Minibinder substitutions against a bacterial four helix bundle protein

The target is a bacterial four helix bundle protein: MPFDFEDFPVYKDAIKFIQEVDSFLESVTQKGNVRIIDQLQRASTSIALNIAEGAGRFHKSDKKNFYVMARGSVYECVACLQIFVAKKLISAEKYEIFYRALNNLAKQLSAMIR

The starting binder is: GKKLEKELEKLSTDEMIDLFEDAIEVMAKKPGLDEKVEKAFKEFAKSAGAAFSADKKTQAKFLSEFIDFVESV

Computed backbone of the complex, before any changes:
Amino acid sequence: MPFDFEDFPVYKDAIKFIQEVDSFLESVTQKGNVRIIDQLQRASTSIALNIAEGAGRFHKSDKKNFYVMARGSVYECVACLQIFVAKKLISAEKYEIFYRALNNLAKQLSAMIR
Amino acid sequence: GKKLEKELEKLSTDEMIDLFEDAIEVMAKKPGLDEKVEKAFKEFAKSAGAAFSADKKTQAKFLSEFIDFVESV
């Protein structure tokens, strides 16, 4: 039987976001940007990891704390992508696609936290 | 505050971005944030692109406000 979180729509969406970020980052110049690239990768991965960790917790308060941290990682991704915008490393169109995906993740997490 | 803002203005844009990256990570890892704090964090995150696209004074003001916010939570 699969782990419970594998069936969560929010978890599947988080994995898809990670894959899309990794694909996008293949096109970004590394020199001068290693730190922000690494942070975006870590933040995107943390969304999924915190969902999985929360799903594995026994107490609802522990679960919710991990889902809050997953949502915090969503906003961390927004901040990282805004830095990409400031550094002219991402098109407005690509940013909006990522922003919509992140906003959708945040809404799903908020429903799970309530 | 104003004291921190003045010190930050002495930094390069890249140095201020590095500090912002550190502060964002600290904020994102905080558990159990209430809705008011969460909304403020989202607004800071959304504003970062405009702030760091502006002049050094605007960058330092934005960063000092965010650091103060992170420390207040």

All structures and binding outcomes described here are computed predictions rather than measurements.

Does G to P at binder position 49 make the binder less effective than the starting design, the first baseline?

Prediction: Yes, far less effective. In binder helix 3, G49 makes a backbone hydrogen bond to target Q82. Proline loses it and lies against target Q82, V85 and A86, while several contacts elsewhere disappear. Its ring may distort the helix or crowd the target.

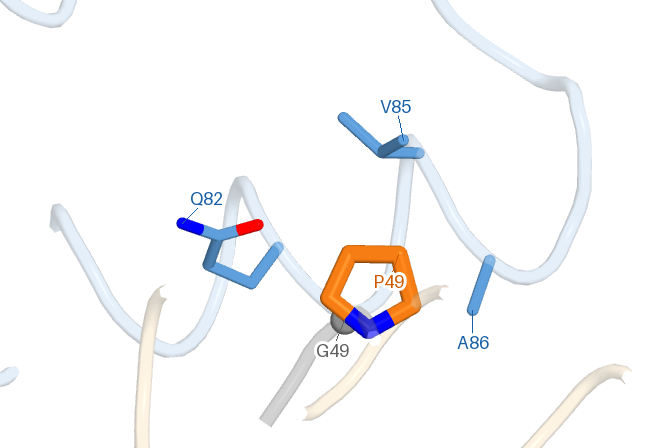
G to P at position 49, old residue in gray and new in orange, with target Q82, V85 and A86 in blue. These views use one predicted model apiece and draw its polar contacts as dashes; some don't hold up in repeat predictions, and the text doesn't count them.

True or false: relative to the baseline, K to Y at position 29 would favor binding.

Prediction: False; binding is about the same, and the baseline stays. K29, in binder helix 2, only grazes target M69, and tyrosine only grazes target S46, suggesting a peripheral position.

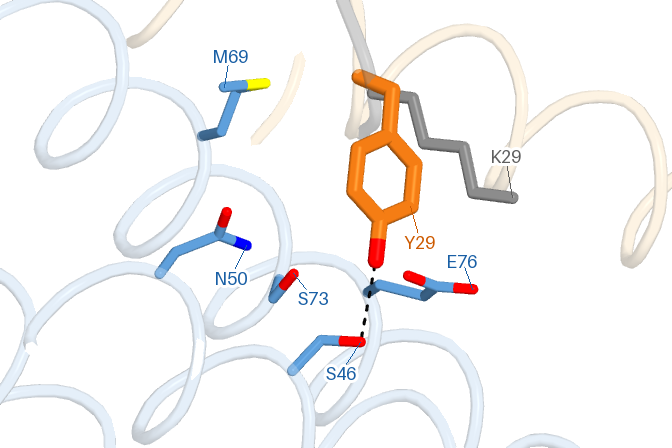
K to Y at position 29, with target S46, M69 and E76.

Does G to R at position 49 leave binding better or worse than the baseline?

Prediction: Far worse. Glycine's backbone reaches target Q82, but with arginine the binder has no reliable placement. Together with proline, this suggests little room for a side chain here.

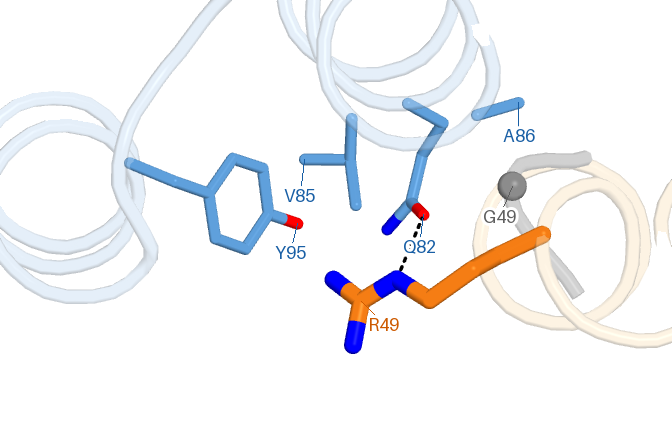
G to R at position 49, with target Q82, V85, A86 and Y95.

Only variants that improve binding are kept. Does E to W at position 21 qualify?

Prediction: It doesn't; binding drops sharply. E21, in binder helix 2, touches target R35, I36 and Q39, with a salt bridge to R35 and a backbone hydrogen bond to Q39. Tryptophan gives no convincing complex, perhaps because its rigid rings are too bulky.

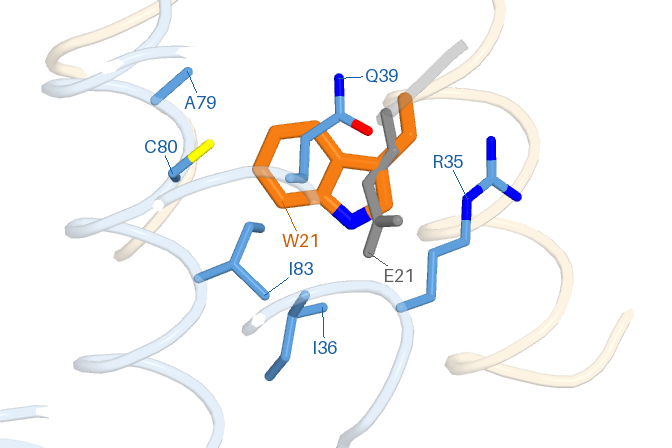
E to W at position 21, with target R35, I36, Q39 and I83.

Tighter or looser binding after E to D at position 21?

Prediction: Much looser. Aspartate retains the charge that pairs with target R35, yet the binder's placement becomes uncertain. Charge alone seems insufficient: the shorter side chain offers less packing surface and is less favorable in a helix.

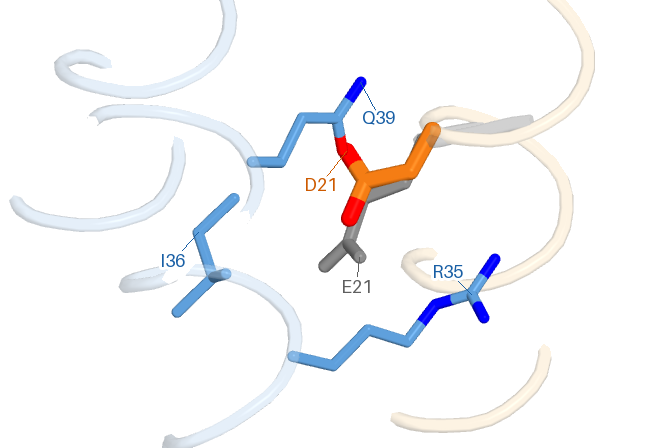
E to D at position 21, overlaid on the baseline pose, with target R35, I36 and Q39.

Is the effect of A to Y at position 28 on affinity positive, negative, or null?

Prediction: Strongly negative. A28, in binder helix 2, nestles against target G72 and E76, where glycine allows a close approach between helices. Tyrosine yields no dependable bound arrangement, probably because its ring cannot fit.

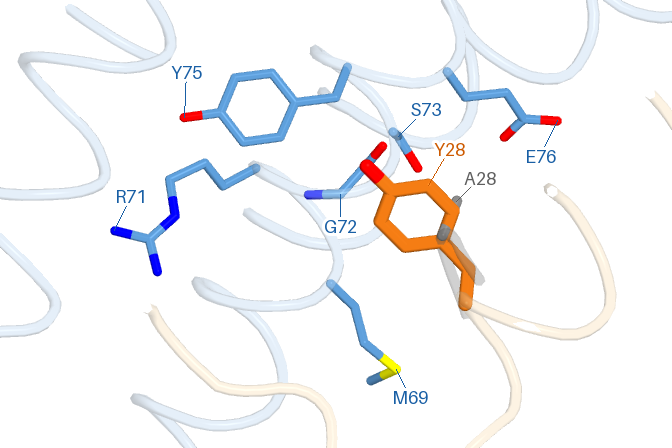
A to Y at position 28, overlaid on the baseline pose, with target G72, Y75 and E76.

Does I to A at position 24 render the binder less effective?

Prediction: No, far more effective, and this step sets the new baseline. I24, in binder helix 2, presses against target E76 and A79, which alanine hardly reaches. Binder E25 now packs against target E76, and binder G32 gains a backbone hydrogen bond to target N65, although binder E21 loses its packing and salt bridge with target R35. Removing bulk plausibly lets the helix settle into a better fit.

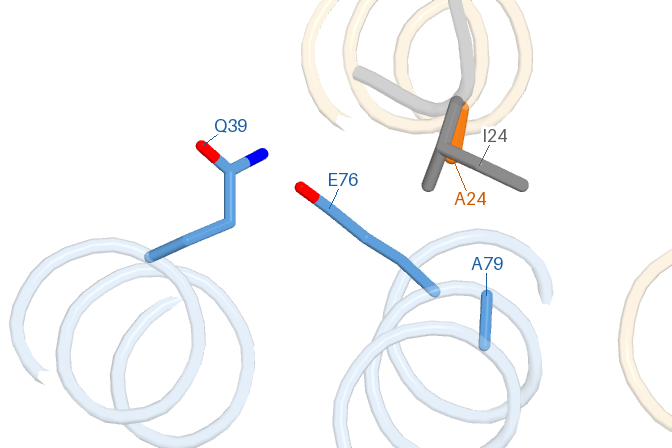
I to A at position 24, with target Q39, E76 and A79.

True or false: relative to the baseline carrying A24, F to I at position 52 would favor binding.

Prediction: False; it would strongly disfavor binding. F52, in binder helix 3, rests on target I83. Isoleucine is also hydrophobic, but leaves the binding mode unresolved, so the ring's reach or flat shape may matter.

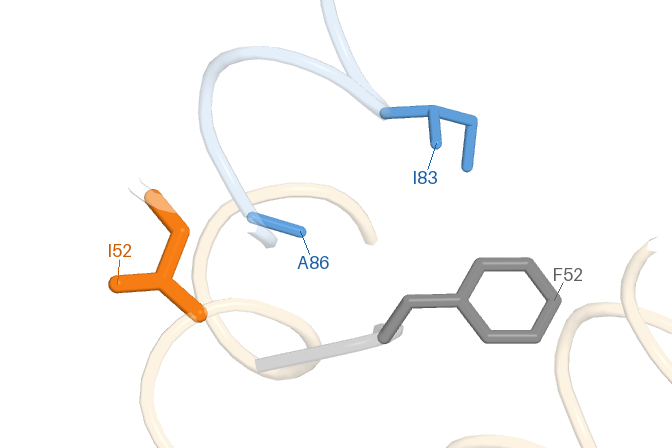
F to I at position 52, overlaid on the baseline pose, with target I83 and A86.

Does A to F at position 45 leave binding better or worse?

Prediction: Much worse. A45, in binder helix 3, tucks against target V78 and A79. With phenylalanine, no trustworthy complex emerges. The patch is hydrophobic but probably too cramped for a ring.

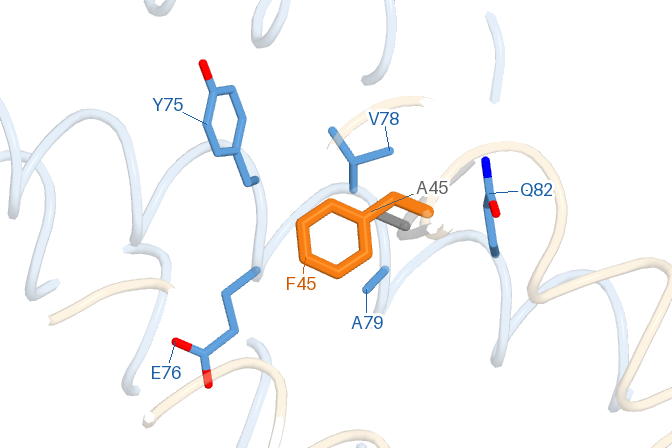
A to F at position 45, with target Y75, V78 and A79.

Does E to L at position 21 qualify as an improvement?

Prediction: It qualifies; binding goes up, and L21 joins A24 in the baseline. Before this step, binder E21 contacts target Q39, C80 and I83, its bridge to R35 already gone. Leucine keeps the backbone hydrogen bond to Q39 and sits among target I36, C80 and I83. These nonpolar neighbors likely suit a medium hydrophobic side chain better than a charge.

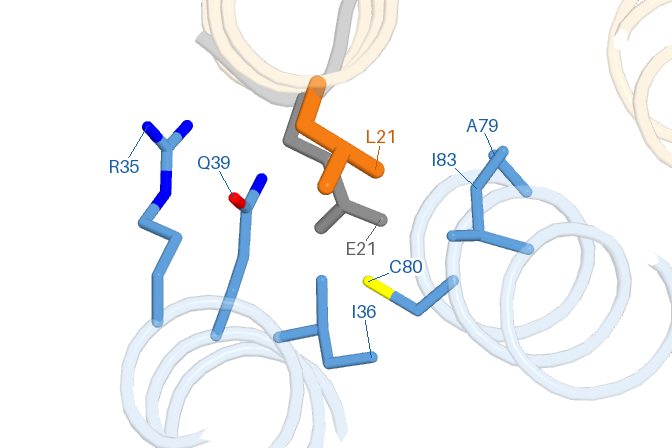
E to L at position 21, with target I36, Q39, C80 and I83.

Tighter or looser binding after E to F at position 38?

Prediction: Neither, really, so E38 stays. In binder helix 3, it lies against target R71 and Y75 and hydrogen bonds to Y75. Phenylalanine keeps the packing without that bond. Binder E35 gains a salt bridge to target R71, possibly offsetting contacts lost with target N65 and N103.

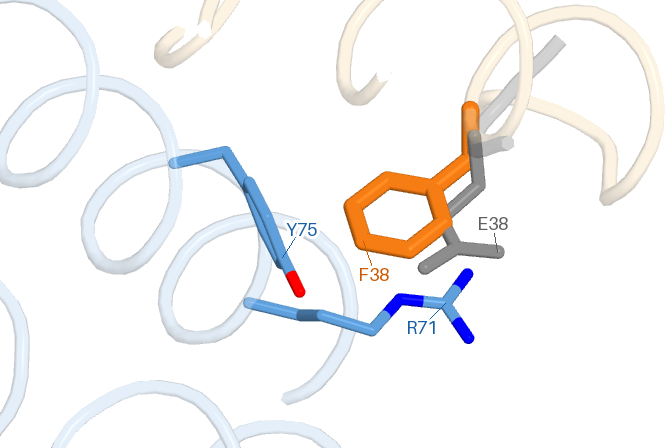
E to F at position 38, with target R71 and Y75.

Is the effect of E to Q at position 38 on affinity positive, negative, or null?

Prediction: Roughly null, and the baseline holds. Glutamine preserves the packing but moves the hydrogen bond from target Y75 to R71, with which binder E35 again pairs. A negative charge at position 38 appears dispensable.

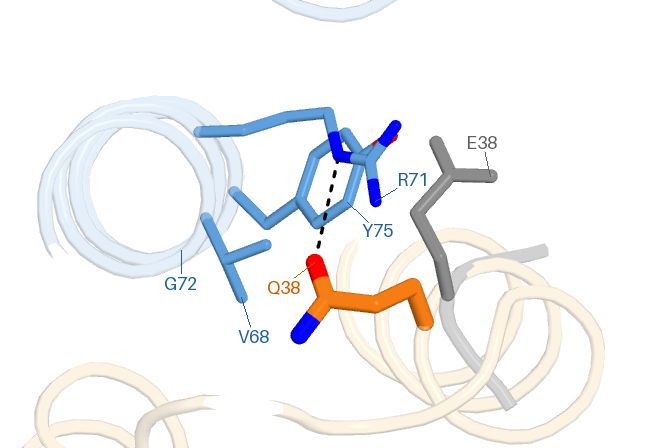
E to Q at position 38, with target V68, R71 and Y75.

Does A to F at position 48 make the binder less effective?

Prediction: Yes, far less effective. A48, in binder helix 3, only brushes target Q82 and I83. Phenylalanine packs against Q82, and some contacts form elsewhere, but binder P31, E38 and F41 lose their packing with target N65, R71 and G72, respectively. The ring may lever the binder into a poorer fit.

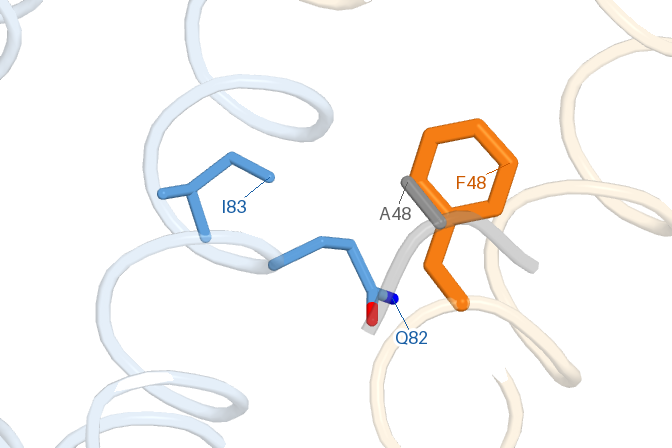
A to F at position 48, with target Q82 and I83.

True or false: relative to the baseline, A to L at position 28 would favor binding.

Prediction: False; binding would fall steeply. Like alanine, leucine meets target G72 and E76. However, binder L21 trades target C80 and I83 for packing against Q39, and binder E25 stops packing against target E76. As with tyrosine, extra bulk probably wedges the helices apart.

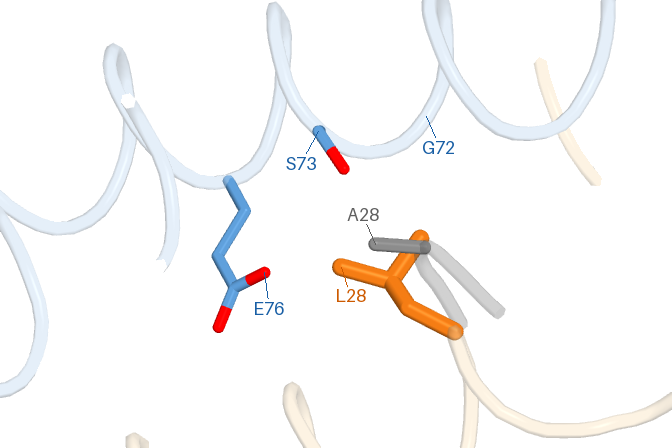
A to L at position 28, with target G72, S73 and E76.

Does K to I at position 42 leave binding better or worse?

Prediction: Neither; binding looks about equal, so K42 stays. In binder helix 3, it lies along target Y75 and hydrogen bonds to target N103. Isoleucine keeps Y75 and exchanges the bond for contact with target V78, while binder F41 loses target G72. These changes may roughly cancel.

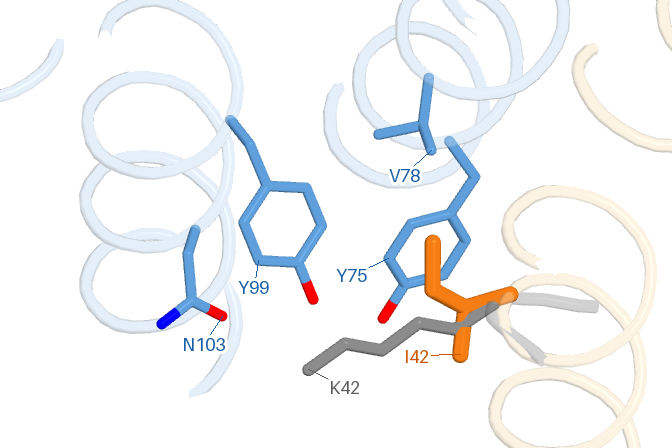
K to I at position 42, with target Y75, V78 and N103.

If only gains in binding count, does A to V at position 45 qualify?

Prediction: It doesn't; binding is essentially flat. Valine touches target V78 and A79 just as alanine does. The site seems to accept modest growth, though not phenylalanine's bulk.

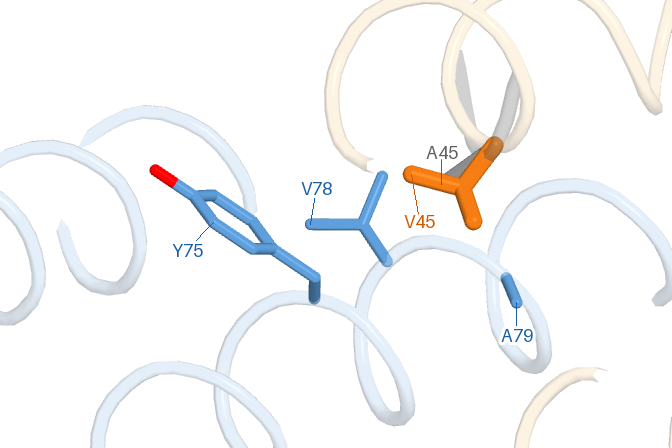
A to V at position 45, with target Y75, V78 and A79.

Tighter or looser binding after A to S at position 28?

Prediction: Neither, really, and A28 remains. Serine, much smaller than leucine or tyrosine, keeps the contacts with target G72 and E76 and adds a hydrogen bond to E76. That bond may merely repay the cost of removing water from the hydroxyl.

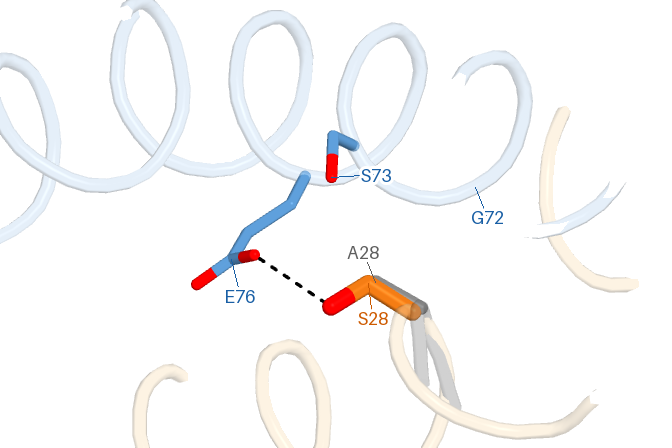
A to S at position 28, with target G72, S73 and E76.

Is the effect of F to Y at position 52 on affinity positive, negative, or null?

Prediction: About null, leaving the baseline unchanged. Tyrosine rests on target I83 as phenylalanine does. Set beside isoleucine, this suggests that the aromatic ring is the useful feature.

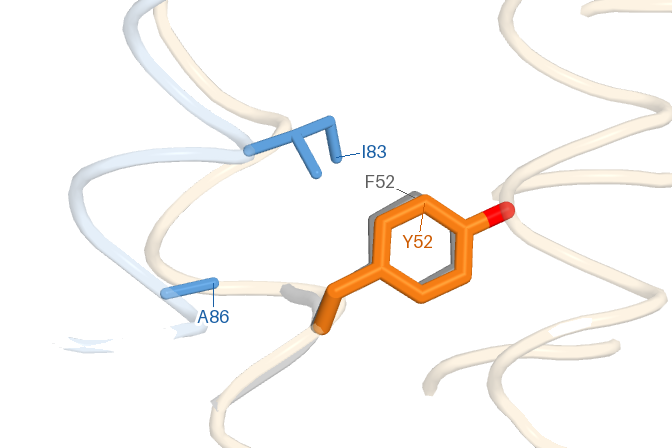
F to Y at position 52, with target I83 and A86.

The best design carries two substitutions, I to A at position 24 and E to L at position 21, and is predicted to bind far better than the start, with a confidently modelled interface.

Its sequence is: GKKLEKELEKLSTDEMIDLFLDAAEVMAKKPGLDEKVEKAFKEFAKSAGAAFSADKKTQAKFLSEFIDFVESV

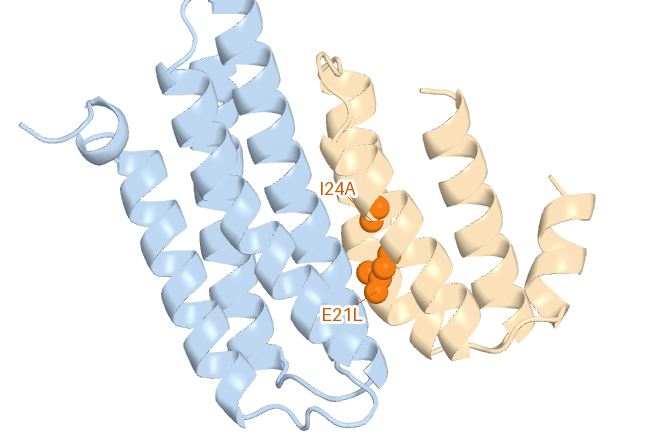
The final complex, target in pale blue and binder in pale orange, with the substituted A24 and L21 side chains as orange spheres.

The predictions favor a binder whose helices 2 and 3 lie close against the target. That calls for small binder residues: alanine at 24, alanine or serine at 28, alanine or valine at 45, alanine at 48 and glycine at 49. The nonpolar patch around target I83 favors leucine at binder position 21 and an aromatic ring at 52. Binder I17 and F20 share that patch, while binder D14, D18, D22, E25 and E35 form salt bridges with basic target residues, though none of these was varied.

Binder positions 29, 38 and 42 tolerate the substitutions tried without a predicted gain. The predictions argue against bulky side chains at 24, 28, 45 and 48, proline or arginine at 49, tryptophan or aspartate at 21, and isoleucine at 52.